# Fitting a minibinder to an acidic face of a LytTr domain

An acidic, largely polar protein surface poses a chemical problem: its side chains are already well served by water, and a binder must compensate for the water it displaces. The site studied here, on a LytTr DNA-binding domain-containing protein from Prevotella, mixed glutamates, aspartates and serines with a few hydrophobic residues.

Target sequence: MAPLLQPRLVLKGHEEIFFIDLNKVLYFLADDHYAHVYYASGYHCMVPYGLSKIETLLQEMDDDTSFMLRLSRKYIININKLQRISTVKAAIVLLDDVGNAVTLPVSKAALRENIDVLSGL

Starting minibinder, 86 residues: MSIPEIREAIEKVFKKYRKKLKKMGNKKVLRLYIEFHKKVIGMTDLEELKETYREYKRLVRKEGLKEGFRGLRKLLLLAKQVILKL

All structures and effects on binding came from computational predictions of the interface, and none was measured. The binder faced the target mainly through helices 1, 3 and 4. Each mutant was compared with the working design, meaning the best sequence up to that point.

## 1. p.Leu78Phe

The substitution p.Leu78Phe, in helix 4, was predicted to be severely damaging. Leucine had rested against the target's Val117 and Gly120, whereas the mutant could not be placed reliably on the target. Glycine lets a neighbouring helix approach closely, so there may have been too little room for a rigid aromatic ring.

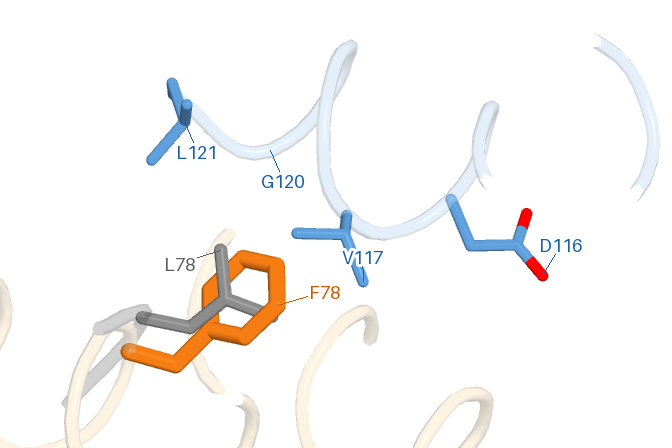
The p.Leu78Phe site, with the old side chain in gray, the new one in orange, and target residues Asp116, Val117, Gly120 and Leu121 in blue. Throughout, dashed lines are the polar contacts of just the one model drawn; the description keeps to bonds found in a majority of the models.

## 2. p.Lys74Asp

Reversing a charge in helix 4 with p.Lys74Asp was predicted to be advantageous, and this mutant became the working design. Aspartate kept lysine's contact with target Val117 but not its hydrogen bond to Asn114. Elsewhere, binder Lys16 switched its salt bridge from target Asp116 to Glu113, binder Lys57 and Arg61 gained hydrogen bonds to the target backbone, and binder Val13 loosened its contacts. An acid may have eased repulsion within this very basic helix, letting the binder settle differently.

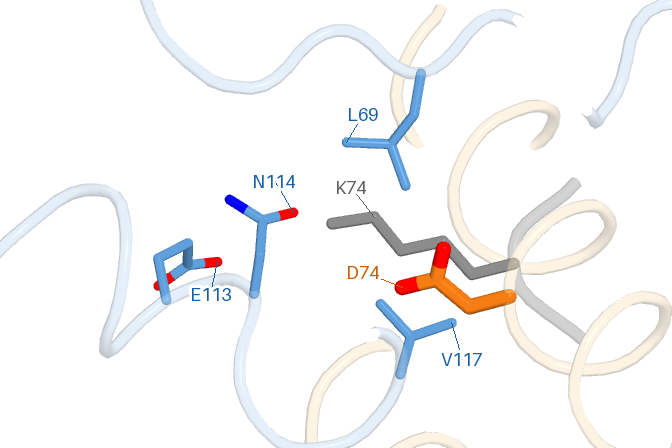
Substitution p.Lys74Asp beside target Leu69, Glu113, Asn114 and Val117.

## 3. p.Lys12Arg, p.Arg73Val and p.Leu77Pro

Together, p.Lys12Arg in helix 1 and p.Arg73Val and p.Leu77Pro in helix 4 were predicted to be highly damaging. Previously, Lys12 had touched target Asp116, Arg73 had met target Ser66 and Leu69, and Leu77 had nestled against target Ser66, Ile79 and Val117. No dependable complex emerged for the mutant. Proline, which interrupts helical hydrogen bonding, was a plausible cause, although its effect was not isolated.

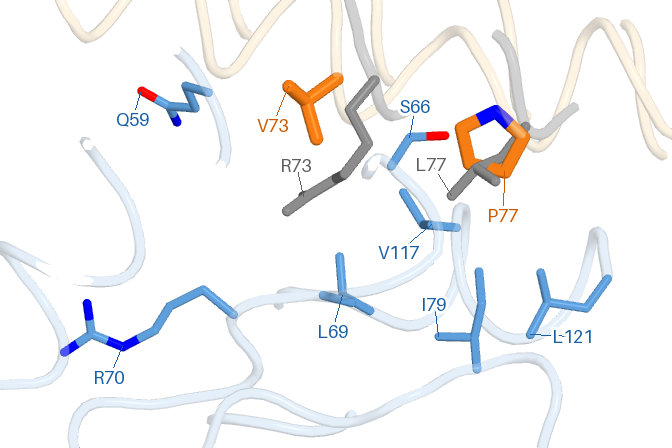
Substitutions p.Leu77Pro and p.Arg73Val among target residues including Ser66, Leu69, Ile79 and Val117.

## 4. p.Arg73Met

On its own, p.Arg73Met was predicted to be damaging. Methionine lay against target Ser66 and Leu69, as arginine had. Binder Arg70 gained hydrogen bonds, but binder Lys66 lost its bonds to target Ser52 and its packing against Glu55. A long, flexible chain was apparently insufficient here without arginine's charged tip.

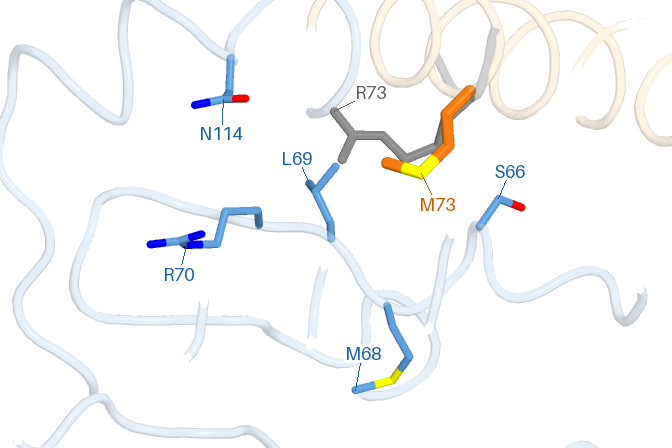
Substitution p.Arg73Met with target Ser66, Met68, Leu69, Arg70 and Asn114.

## 5. p.Phe69His

The prediction for p.Phe69His, in helix 4, was advantageous, and the substitution was carried forward. Both rings leaned on target Gln59, which now also contacted binder Lys57. A smaller, polar ring may have been a better neighbour for the glutamine amide, though no new hydrogen bond appeared.

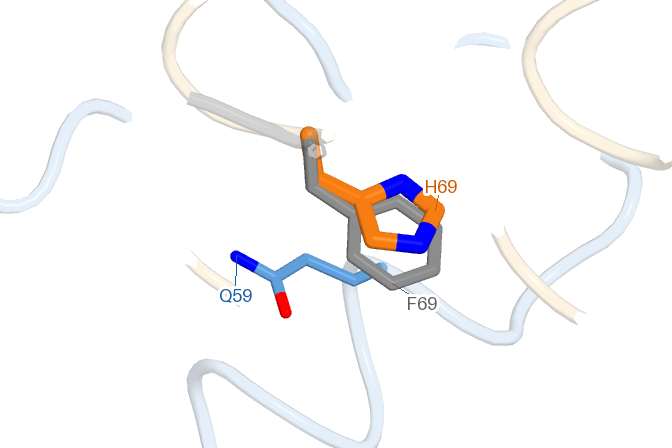
Substitution p.Phe69His next to target Gln59.

## 6. p.Arg70Leu

Removing a helix 4 charge with p.Arg70Leu was predicted to be severely damaging. The binder's arginine had formed a salt bridge with target Glu55, despite lying near the target's own Arg70. With leucine, the binder's placement became uncertain, suggesting that the bridge was worth more than relief from the nearby like charge.

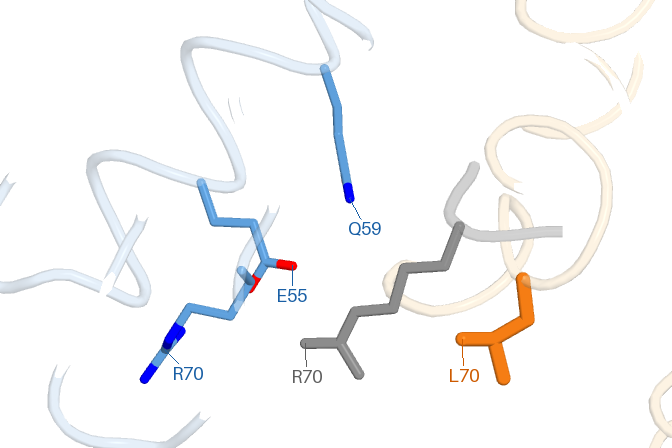
Binder substitution p.Arg70Leu opposite the target's Glu55, Gln59 and Arg70.

## 7. p.Arg61His

In helix 3, p.Arg61His was predicted to be strongly damaging. Arginine had lain along target Glu60, hydrogen-bonded to its backbone and paired with Asp62. Histidine retained only the packing against Glu60. Shorter and mostly neutral, it probably lacked the reach and charge to engage this acidic stretch.

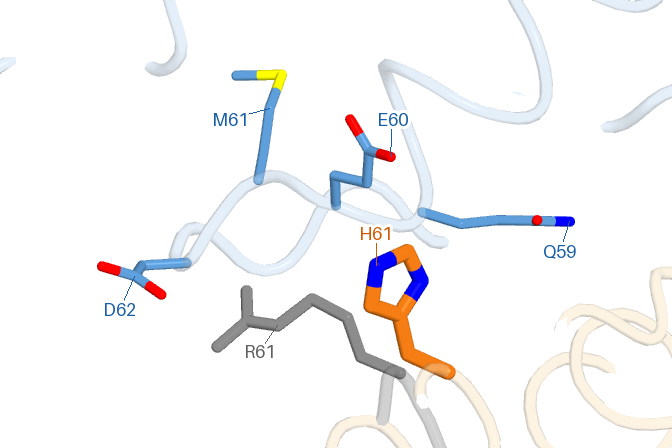
Substitution p.Arg61His alongside target Gln59, Glu60, Met61 and Asp62.

## 8. p.Lys12Tyr

The helix 1 mutant p.Lys12Tyr came out as damaging in the prediction. Lysine had rested on target Asp116, which tyrosine only grazed, and binder Lys80 lost its salt bridge to target Asp64. A flexible cation seemed a more suitable partner for Asp116 than a neutral ring.

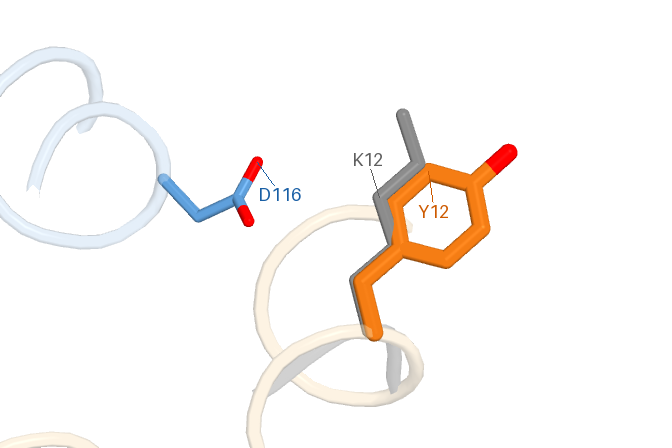
Substitution p.Lys12Tyr near target Asp116.

## 9. p.Val13Lys, p.Lys66Arg and p.Leu78Ile

Combining p.Val13Lys in helix 1 with p.Lys66Arg and p.Leu78Ile in helix 4 was predicted to be damaging. Where valine had hardly reached the target, Lys13 hydrogen-bonded to the backbone of target Glu113, while binder Lys16 lost its own such bond. Arg66 gave up hydrogen bonds to target Ser52 and gained a salt bridge with Glu55. Ile78 still met target Val117 but touched Asp116 in place of Gly120. The new contacts apparently did not repay the losses, and no single substitution could be blamed.

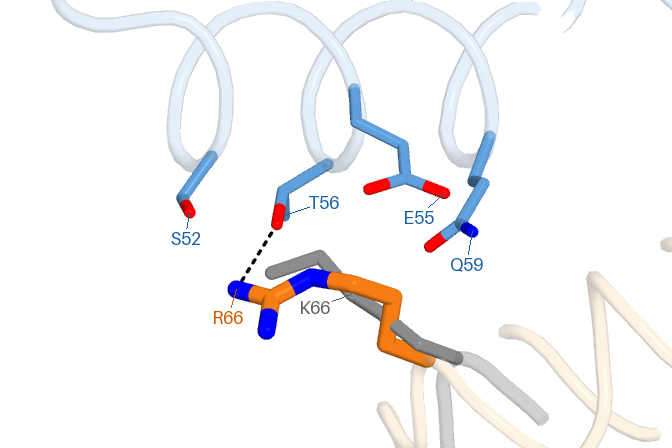
Substitution p.Lys66Arg with target Ser52, Glu55, Thr56 and Gln59.

## 10. p.Ala9Val, p.Lys66Val and p.Arg73Lys

A heavily damaging effect was predicted for p.Ala9Val, p.Lys66Val and p.Arg73Lys together. In helix 1, Val9 made fuller contact with target Asp116 than alanine had. Val66 lost lysine's hydrogen bonds to target Ser52 and Thr56 and scarcely reached Glu55 or Gln59. Lys73 stayed against target Ser66 but exchanged contact with Leu69 for a hydrogen bond to the Met68 backbone. Either helix 4 change could have contributed, but the effects were not separable.

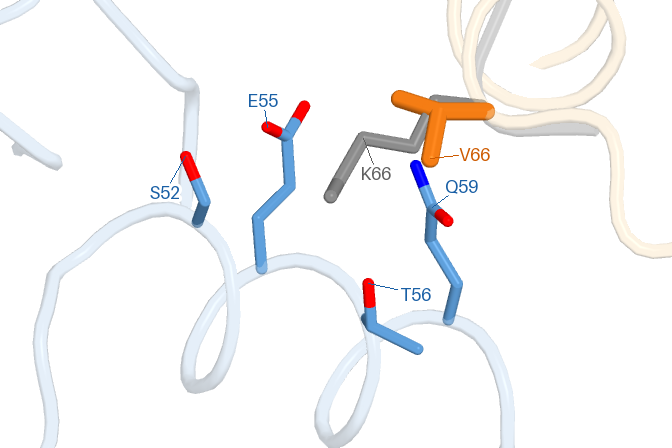
Substitution p.Lys66Val facing target Ser52, Glu55, Thr56 and Gln59.

## 11. p.Met1Tyr

At the binder's N-terminus, p.Met1Tyr was predicted to be very damaging. Both methionine and tyrosine lay against target Ser119, so the contacts did not explain the result.

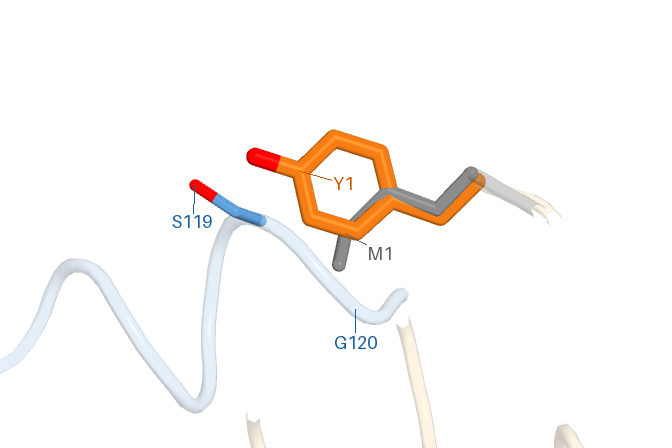
Substitution p.Met1Tyr beside target Ser119 and Gly120.

## 12. p.Lys12Arg, p.Lys20Arg and p.Leu76Phe

The combination of p.Lys12Arg and p.Lys20Arg in helix 1 with p.Leu76Phe in helix 4 was predicted to be advantageous, and all three entered the working design. Arg12 added a salt bridge to the existing contact with target Asp116, while Arg20 preserved the bridge to target Glu113. Phe76 settled against the target loop at Asp64 and Ser66, which leucine had only brushed.

Binder Tyr53 also reached target Ser66, although binder Lys57 left target Gln59 and binder Lys80 lost its bridge to target Asp64. Better charge pairing and fuller coverage of the loop were both plausible reasons, but the credit belonged to the set.

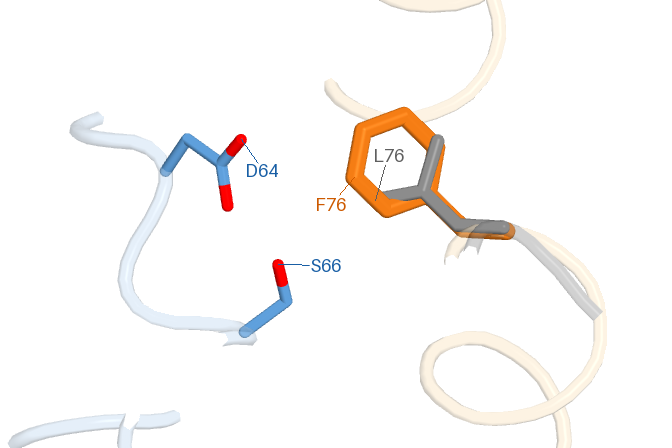
Substitution p.Leu76Phe with target Asp64 and Ser66.

## 13. p.Arg61Lys

The conservative substitution p.Arg61Lys was predicted to be tolerated, with essentially no change, and the working design kept arginine. Lysine preserved the packing and backbone hydrogen bond at target Glu60 but lacked the salt bridge to Asp62. Set beside the histidine mutant, this suggested that the bridge was dispensable and that a long cation reaching the backbone mattered more.

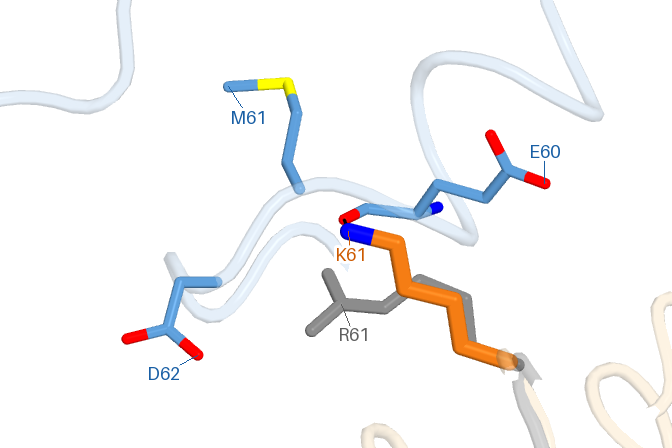
Substitution p.Arg61Lys near target Glu60, Met61 and Asp62.

## 14. p.Lys66Thr

Shortening a helix 4 side chain through p.Lys66Thr was tolerated in the prediction, making little difference, and was not carried forward. Lysine had hydrogen-bonded to target Ser52 and Thr56 and touched Glu55. Threonine instead rested on target Gln59 and hydrogen-bonded to it, so one polar attachment seemingly stood in for another.

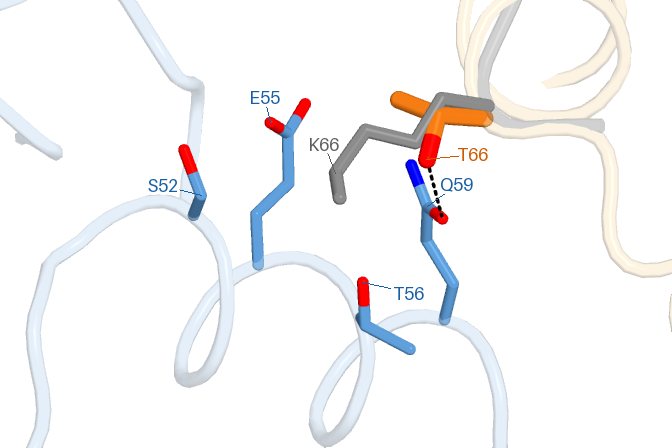
Substitution p.Lys66Thr alongside target Ser52, Glu55, Thr56 and Gln59.

## 15. p.Asp74Leu

The substitution p.Asp74Leu was predicted to be damaging, so aspartate stayed. Leucine touched target Val117 just as aspartate had. Helix 1 gained contacts, but in helix 3, Tyr53, Lys57 and Arg61 lost their respective links to target Ser66, Asp63 and Asp62. Since lysine, aspartate and leucine all reached Val117, aspartate's advantage probably arose from its charge or its influence on how the binder sat.

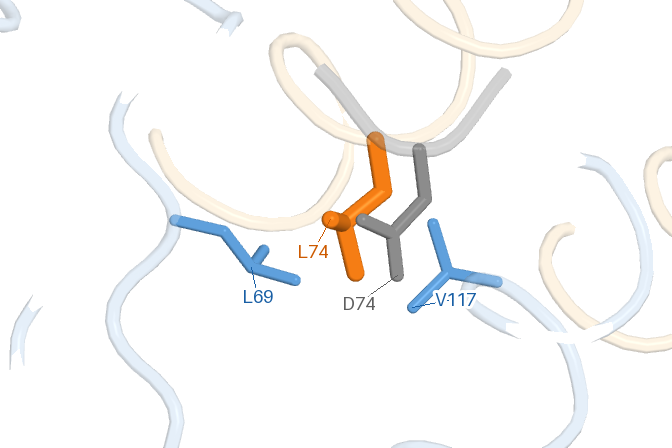
Substitution p.Asp74Leu next to target Leu69 and Val117.

## 16. p.Arg73Tyr

Introducing a ring with p.Arg73Tyr was predicted to be severely damaging. Tyrosine kept arginine's contacts with target Ser66 and Leu69 and added a hydrogen bond to the Ser66 backbone. Despite some gains elsewhere, binder Tyr53 lost contact with that serine, and binder Lys57 shifted its hydrogen bonding from the backbone of target Met61 and Asp63 to that of Gln59. The bulky ring may have disturbed the fit of helix 3 against the target loop.

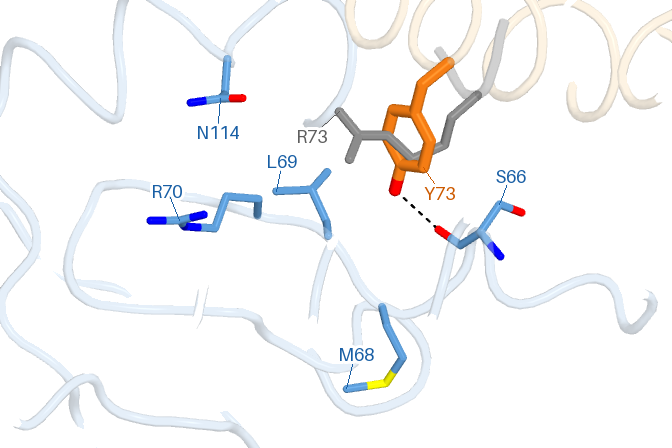
Substitution p.Arg73Tyr among target Ser66, Met68, Leu69, Arg70 and Asn114.

## The resulting design

Mutant 12 was the best of the series and was predicted to bind far better than the starting design. It carried p.Lys12Arg, p.Lys20Arg, p.Phe69His, p.Lys74Asp and p.Leu76Phe, and its interface was modelled with confidence.

Final sequence: MSIPEIREAIERVFKKYRKRLKKMGNKKVLRLYIEFHKKVIGMTDLEELKETYREYKRLVRKEGLKEGHRGLRDLFLLAKQVILKL

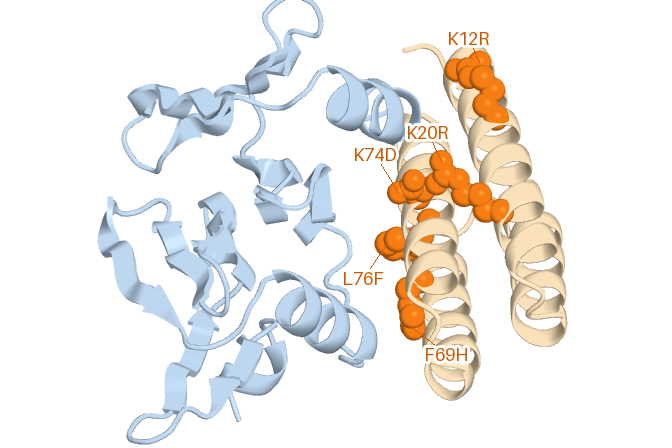
The whole final complex, with the target in pale blue, the binder in pale orange, and side chains that differ from the start as orange spheres.

## What this target wanted from a binder

The predictions favored long, basic side chains opposite the target's acids: binder Arg12 at Asp116, Lys16 and Arg20 at Glu113, arginine or lysine at position 61 against Glu60, and binder Arg70 at Glu55. Arginine was also preferred at binder position 73, against target Ser66 and Leu69. Positive charge was not favored everywhere, since aspartate outperformed both lysine and leucine at binder position 74.

Binder Leu77 and Leu78 covered the hydrophobic patch around target Ile79, Val117 and Gly120, while binder Phe76, tested only in combination, lay on the target loop. Near target Gln59, the predictions preferred histidine to phenylalanine at binder position 69 and accepted either lysine or threonine as a hydrogen-bonding residue at position 66.

The predictions argued against the aromatic replacements tried at binder positions 1, 12, 61, 73 and 78, against removing the charge at 70 or 73, and, less certainly, against proline within helix 4. They also favored keeping helix 3 seated on the target loop, as contacts gained elsewhere did not appear to compensate for loosening it.